# Tuning a nanobody against a Streptomyces STAS domain protein

The starting design was a 116-residue nanobody (VHH) set against a largely helical face of a STAS domain-containing protein from Streptomyces. All structures and binding outcomes described here came from computation, not measurement.

Target sequence: MFEDSGVFCEIEVRRSGAMTVAVLRGELDLSAAHQVGPVLVRLVDGPGTDLVLDLRQVSFLDCGGIGMLCRVRNQALARQGRLRLVVDSPFLLRTLRVLGLEGPLGVMPGLDRDPARASAEASG

Starting nanobody: QVQLQESGGGLVQAGGSLRLSCVASGRLSSNYFMVWFRQAPGKERKFVAAISDDDTLYAESVKGRFTISRDNAKNTVHLQMNSLKPEDTAVYYCHSIDLTNLKDYWGKGTQVTVSS

Predicted complex (target, then binder):
């Protein structure tokens, strides 16, 4: 039984060749980071993993969730992989921009919201 | 290694003010942001405010009452808390992310208790 049921985040993972896509849903705060962070770190533990986090169904992001994203990115780089984010919420994008994290966390340009074009770019 | 130390917590009457400080020691780059979180009894730790070189962010529950500020000369961040309410009672934690390497760091927290 949950002690505090106000925060919840779900994860759905899919692999496609070398690319792994994790879809996150709900609120991405510190509590959620403790729940899904270990799963994401394990996804990038293999060498050369190309991880895409799809945050389009994330309704809230604060600095607790951001800390988790930074740790996942660092693990990916340590294993010669990478992390990229799919984000379309103006609020989440502003939060990342204010903190200077759009570049370091690999926020994908709008081109990647089109799956056909995203597939072509991901081959590079 | 970076160490964060909070101070300035204590007991204060509702409606009063309190100023928290967080000092970073060790090797933070010149490019980082600082965050305050708080954890009320029996609750999960929640975001309060953040400051970077470019701007500030506030949780909705504290906008207009709390102000985060930064003293770059001393690697110190402050949280000015005005118009305090009993629901502001919590352990307040300092958190930092170094933008050069994206490593994060946590302080041990300081207790704030607001009596009615």

Residues are numbered sequentially along each chain, not by an antibody scheme.

The binder's framework covered one end of the site: F37, R45 and F47 lay against target L30, D62, C63 and G64, and E44 hydrogen-bonded to target S31. CDR1 and CDR2 met target C63 and a hydrophobic patch of V98, L99 and L101. CDR3 reached that patch too, and ran along the target helix bearing C70, R71 and N74. Each step altered the baseline, the best design up to that point.

## Step 1: S52->F

After S52->F in CDR2, the predicted affinity for the target was far lower. The small serine had rested against target L99, whereas the variant could not be placed on the target with confidence. Phenylalanine suits a leucine neighbour chemically, but its ring probably needed more room than was available. The change was dropped.

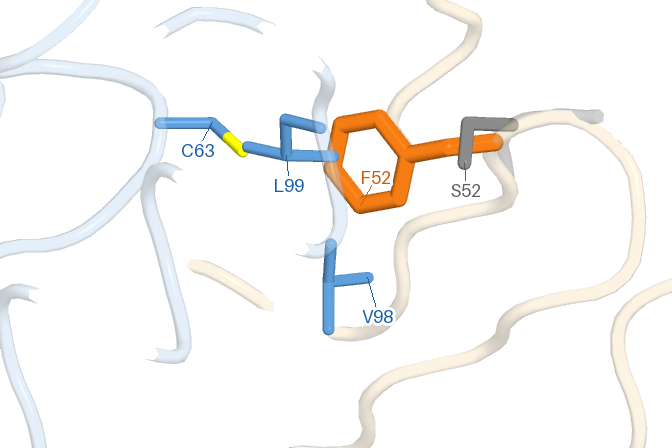
S52->F laid onto the earlier pose near target C63, V98 and L99, with the old side chain gray, the new one orange and target residues blue. The close-ups each come from a single predicted structure, whose polar contacts are dashed; a bond that most other predictions lack is treated as absent in the text.

## Step 2: I97->P

The modelled effect of I97->P in CDR3 was to destabilize the complex severely. Isoleucine had packed against target C70, and with proline no reliable binding arrangement emerged. Proline restricts the backbone and lacks an amide hydrogen, so it may have distorted the base of the loop. The baseline stood.

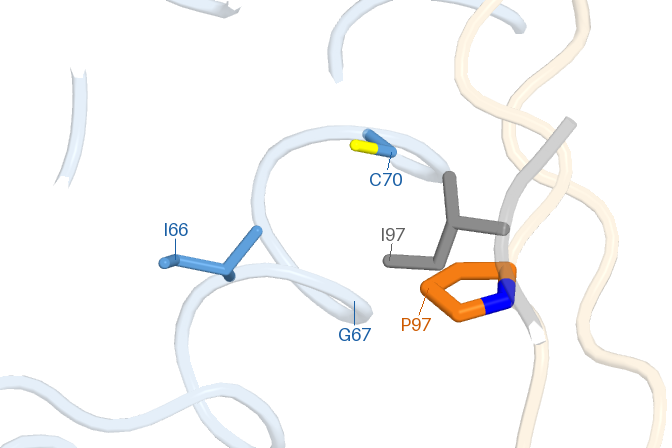
I97->P overlaid on the earlier pose, beside target I66, G67 and C70.

## Step 3: D54->S and L102->I

With D54->S in CDR2 and L102->I in CDR3, binding was expected to be much poorer. Binder D54 had made no consistent contact, while L102 had nestled among target C70, R73 and P104 and hydrogen-bonded to N74 through its backbone. The variant had no dependable pose. Isoleucine branches closer to the backbone and may have fitted that niche badly, but the two changes were not separated. Neither was kept.

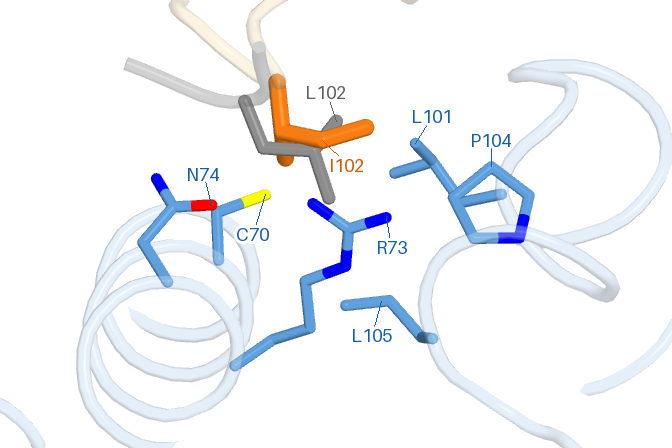
L102->I with target C70, R73, N74 and P104.

## Step 4: V35->I

The binder bearing V35->I in CDR1 was predicted to engage the target far less tightly than the baseline. Valine had touched target C63, and the isoleucine variant found no convincing placement. Binder F37 and F47 also crowded around that cysteine, so even one extra carbon may have been too much. Valine stayed.

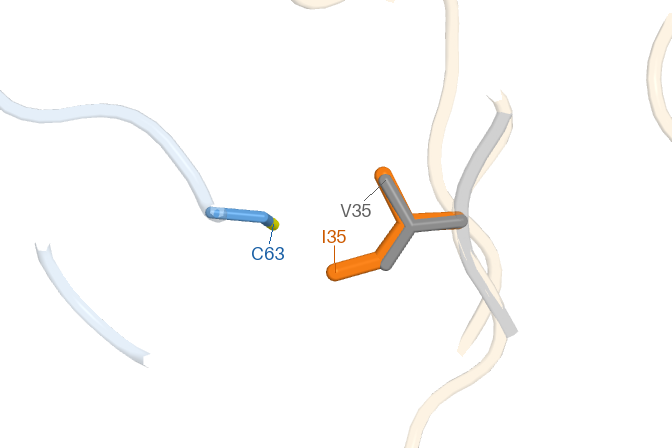
V35->I superimposed on the earlier pose, next to target C63.

## Step 5: F33->I

F33->I in CDR1 made the binder far more potent at binding the target, by prediction. Both side chains packed against target L99 and L101, so the contacts alone did not explain the gain. A smaller aliphatic group may have fitted the two leucines more comfortably than a flat ring. This design became the baseline.

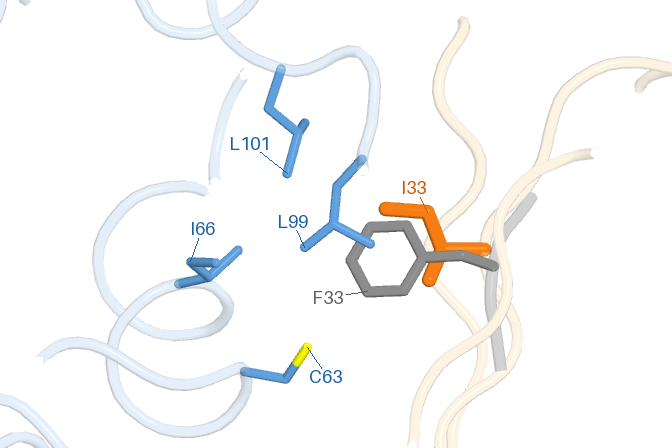
F33->I among target C63, I66, L99 and L101.

## Step 6: D55->G

After D55->G in CDR2, the computed affinity was higher. Aspartate had lain against target V98; glycine only grazed it, and neighbouring binder D54 now packed there instead. Glycine plausibly let the CDR2 turn adopt a shape that other residues resist, while also removing a charge from beside a hydrophobic side chain. The change was carried forward alongside I33.

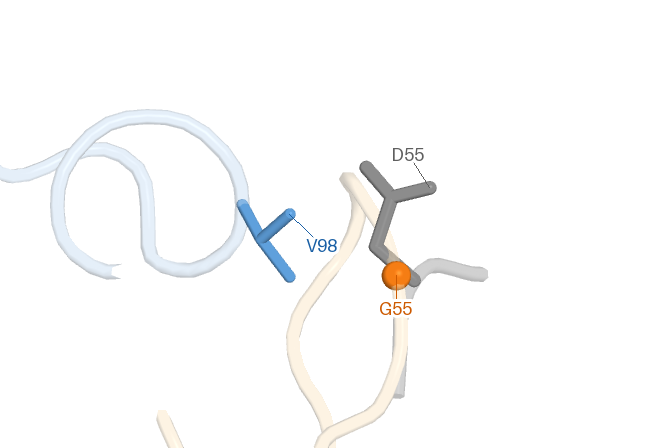
D55->G beside target V98.

## Step 7: L57->W and N101->E

Together, L57->W in CDR2 and N101->E in CDR3 were predicted to destabilize the complex greatly. Binder L57 had covered target V98 and L99, and the backbone of binder N101 had hydrogen-bonded to target N74. No trustworthy pose remained. Tryptophan may have overfilled the patch, or glutamate may have disturbed CDR3; the pairing left this open. Both were discarded.

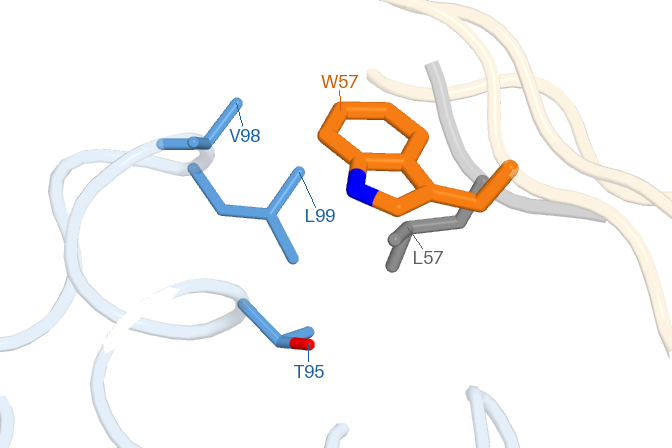
L57->W near target T95, V98 and L99.

## Step 8: V35->Y and L102->V

With V35->Y in CDR1 and L102->V in CDR3, binding was likely to be far poorer in the model. Binder V35 had met target C63, while L102 by now touched target L105 as well as C70, R73 and P104. The variant could not be docked convincingly. Tyrosine added bulk where isoleucine had already fared badly, and valine shortened a well-embedded side chain, so either could have been responsible. The baseline was retained.

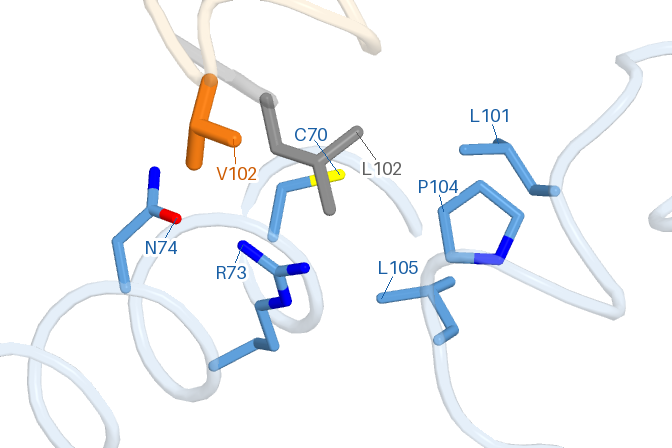
L102->V laid onto the earlier pose, among target C70, R73, N74, P104 and L105.

## Step 9: G55->L

The binder bearing G55->L was computed to hold the target much less tightly than the baseline. Glycine had just brushed target V98, and leucine left the binding arrangement uncertain. Since a hydrophobic replacement did not help, the advantage of glycine seemed to lie in its size or flexibility more than in the loss of charge. Glycine was kept.

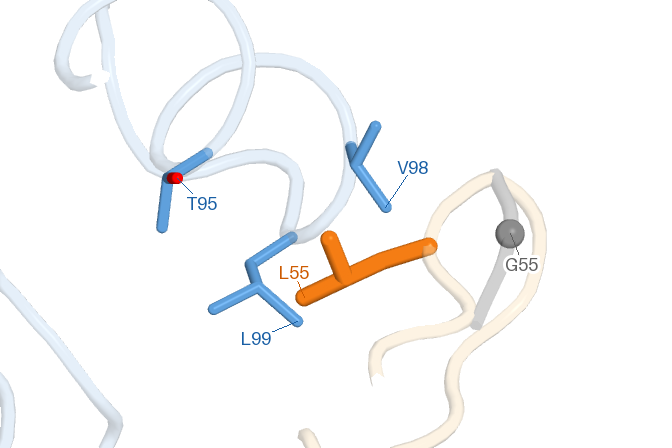
G55->L overlaid on the earlier pose, near target T95, V98 and L99.

## Step 10: I33->P and D54->Q

I33->P with D54->Q rendered the binder far less potent in the prediction. Proline kept the contact with target L99 but lost L101, and glutamine only skimmed target R97 and V98, where aspartate had packed on V98.

Elsewhere, binder L57 gained target T95, but F37 left target L30, S52 left target L99, and the salt bridge from binder D104 to target R71 broke. Such scattered losses suggested that the whole binder had shifted, though neither change could be blamed alone. Both were set aside.

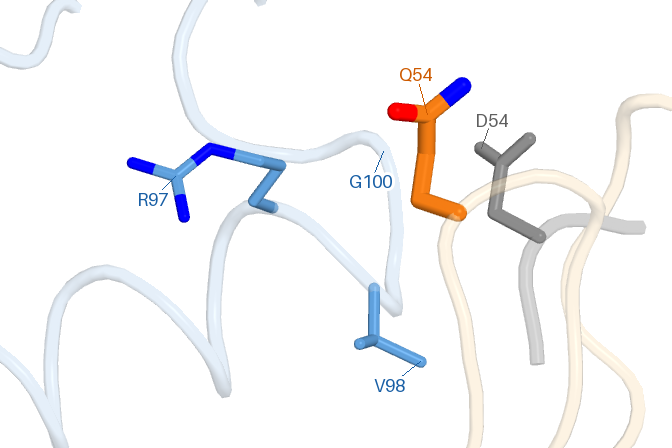
D54->Q beside target R97, V98 and G100.

## Step 11: I97->L

After I97->L, the predicted affinity was lower. Leucine still packed against target C70, but binder F37 lost target L30 and binder D104 lost its salt bridge to target R71. As with proline, the shape of this residue appeared to matter for seating the binder, and hydrophobicity alone was not enough. Isoleucine remained.

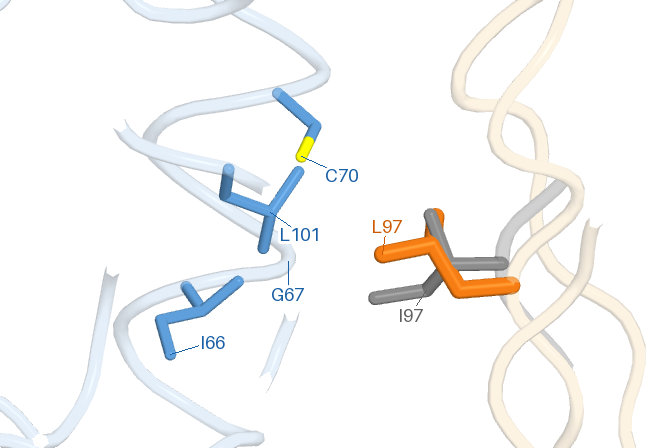
I97->L with target I66, G67, C70 and L101.

## Step 12: D54->M

D54->M left the modelled stability of the complex essentially unchanged. Methionine lay against target V98 just as aspartate had. Exchanging a charge for a hydrophobic chain to so little effect suggested a peripheral, undemanding position. The baseline kept D54.

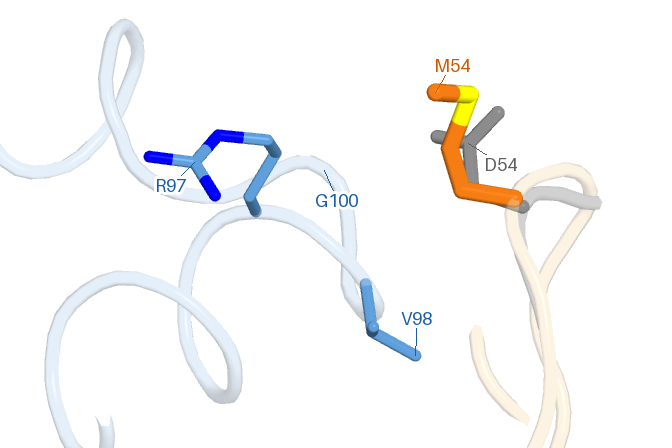
D54->M near target R97, V98 and G100.

## Step 13: L99->I and D104->Q

With L99->I and D104->Q, both in CDR3, binding was expected to be better. Binder L99 had packed against target L101, whereas isoleucine lightly touched target L99, G100, L101 and P104. Glutamine gave up the salt bridge to target R71, settling instead against target G67 and hydrogen-bonding to its backbone.

A glycine leaves the helix backbone exposed, which may suit a neutral amide able to reach it. The gain belonged to the pair, however, and both changes entered the baseline.

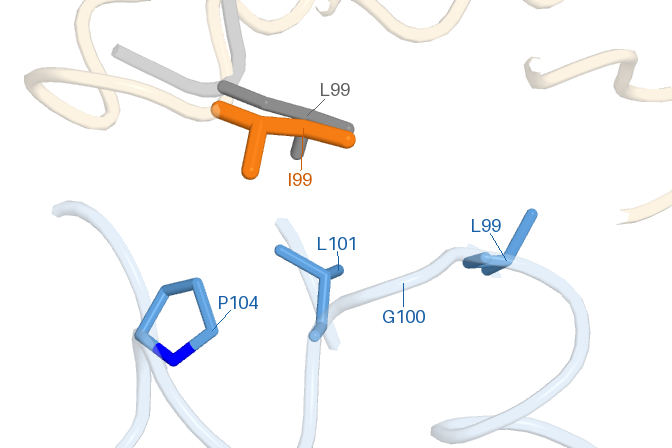
Binder L99->I facing target L99, G100, L101 and P104.

## Step 14: I99->V

The binder bearing I99->V was predicted to engage the target about as tightly as the baseline. Valine packed against target L101 in place of isoleucine's several glancing contacts. Either branched hydrophobic residue apparently served, and I99 was retained.

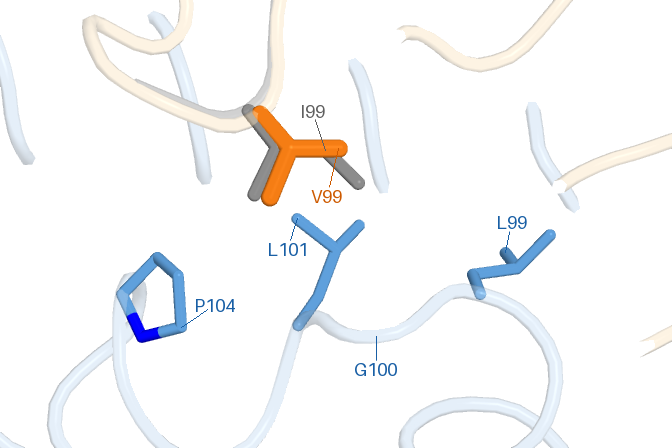
Binder I99->V facing target L99, G100, L101 and P104.

## Step 15: G55->P

G55->P made the binder less potent than the baseline, as computed. Proline pressed on target V98 more fully than glycine had, but binder D54 lost its own contact there. Like aspartate and leucine, proline may have denied the turn a shape open to glycine. The change was not adopted.

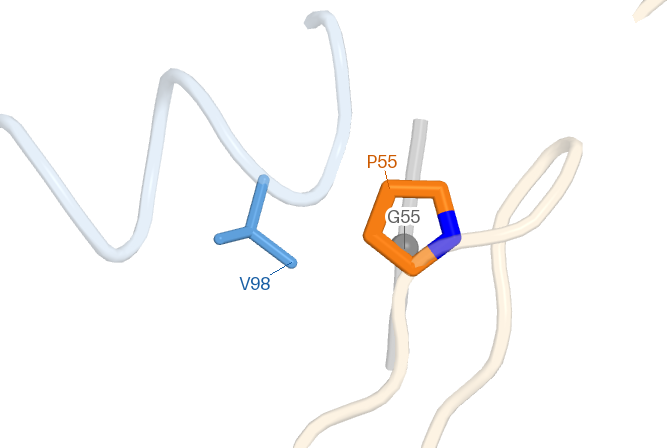
G55->P beside target V98.

## Step 16: D54->G

After D54->G, the predicted affinity was about the same. Aspartate had rested on target V98, which glycine scarcely reached. That contact therefore seemed to contribute little, and was probably not the source of the gain in step 6. The baseline stayed as it was.

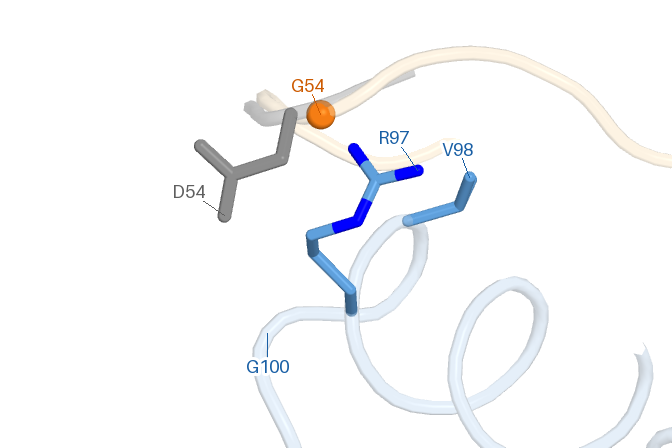
D54->G near target R97, V98 and G100.

## The final design

The best design came from step 13 and carried F33->I, D55->G, L99->I and D104->Q. It was predicted to bind far better than the start, with a confidently modelled interface in which binder S52 also hydrogen-bonded to the backbone of target V98.

Final nanobody: QVQLQESGGGLVQAGGSLRLSCVASGRLSSNYIMVWFRQAPGKERKFVAAISDDGTLYAESVKGRFTISRDNAKNTVHLQMNSLKPEDTAVYYCHSIDITNLKQYWGKGTQVTVSS

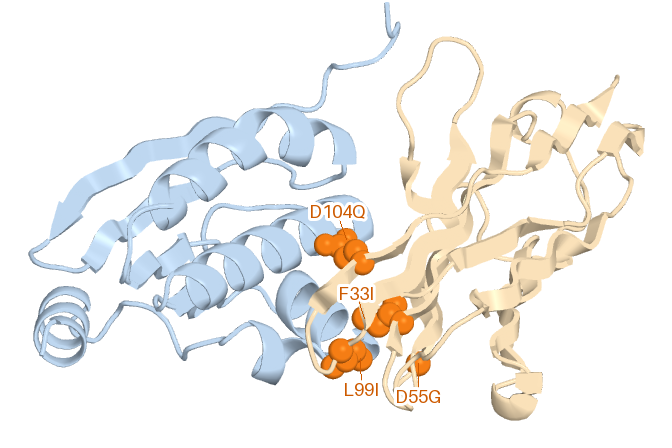
The whole final complex, with the target pale blue, the binder pale orange and the side chains that differ from the start as orange spheres.

## What this target wants from a binder

The predictions favored modestly sized side chains over the target's V98, L99 and L101: isoleucine at binder position 33, serine at 52 and leucine at 57, with isoleucine or valine at 99. Glycine was preferred at binder position 55, while 54 accepted aspartate, methionine or glycine.

Around target C63, they favored valine at binder position 35, flanked by F37 and F47; these, like E44 and R45, were never varied. Along the target helix from G67 to N74, they favored isoleucine at binder position 97 and designs retaining L102 and the backbone hydrogen bonds to N74. Binder Q104, introduced together with I99, showed that the salt bridge to target R71 was dispensable.

The predictions argued against added bulk at binder positions 35, 52 and 55, and against proline at 55 or 97. Replacing L102, or introducing W57 or P33, also accompanied large predicted losses, though only in paired changes. Close fit appeared to matter more than a larger hydrophobic surface.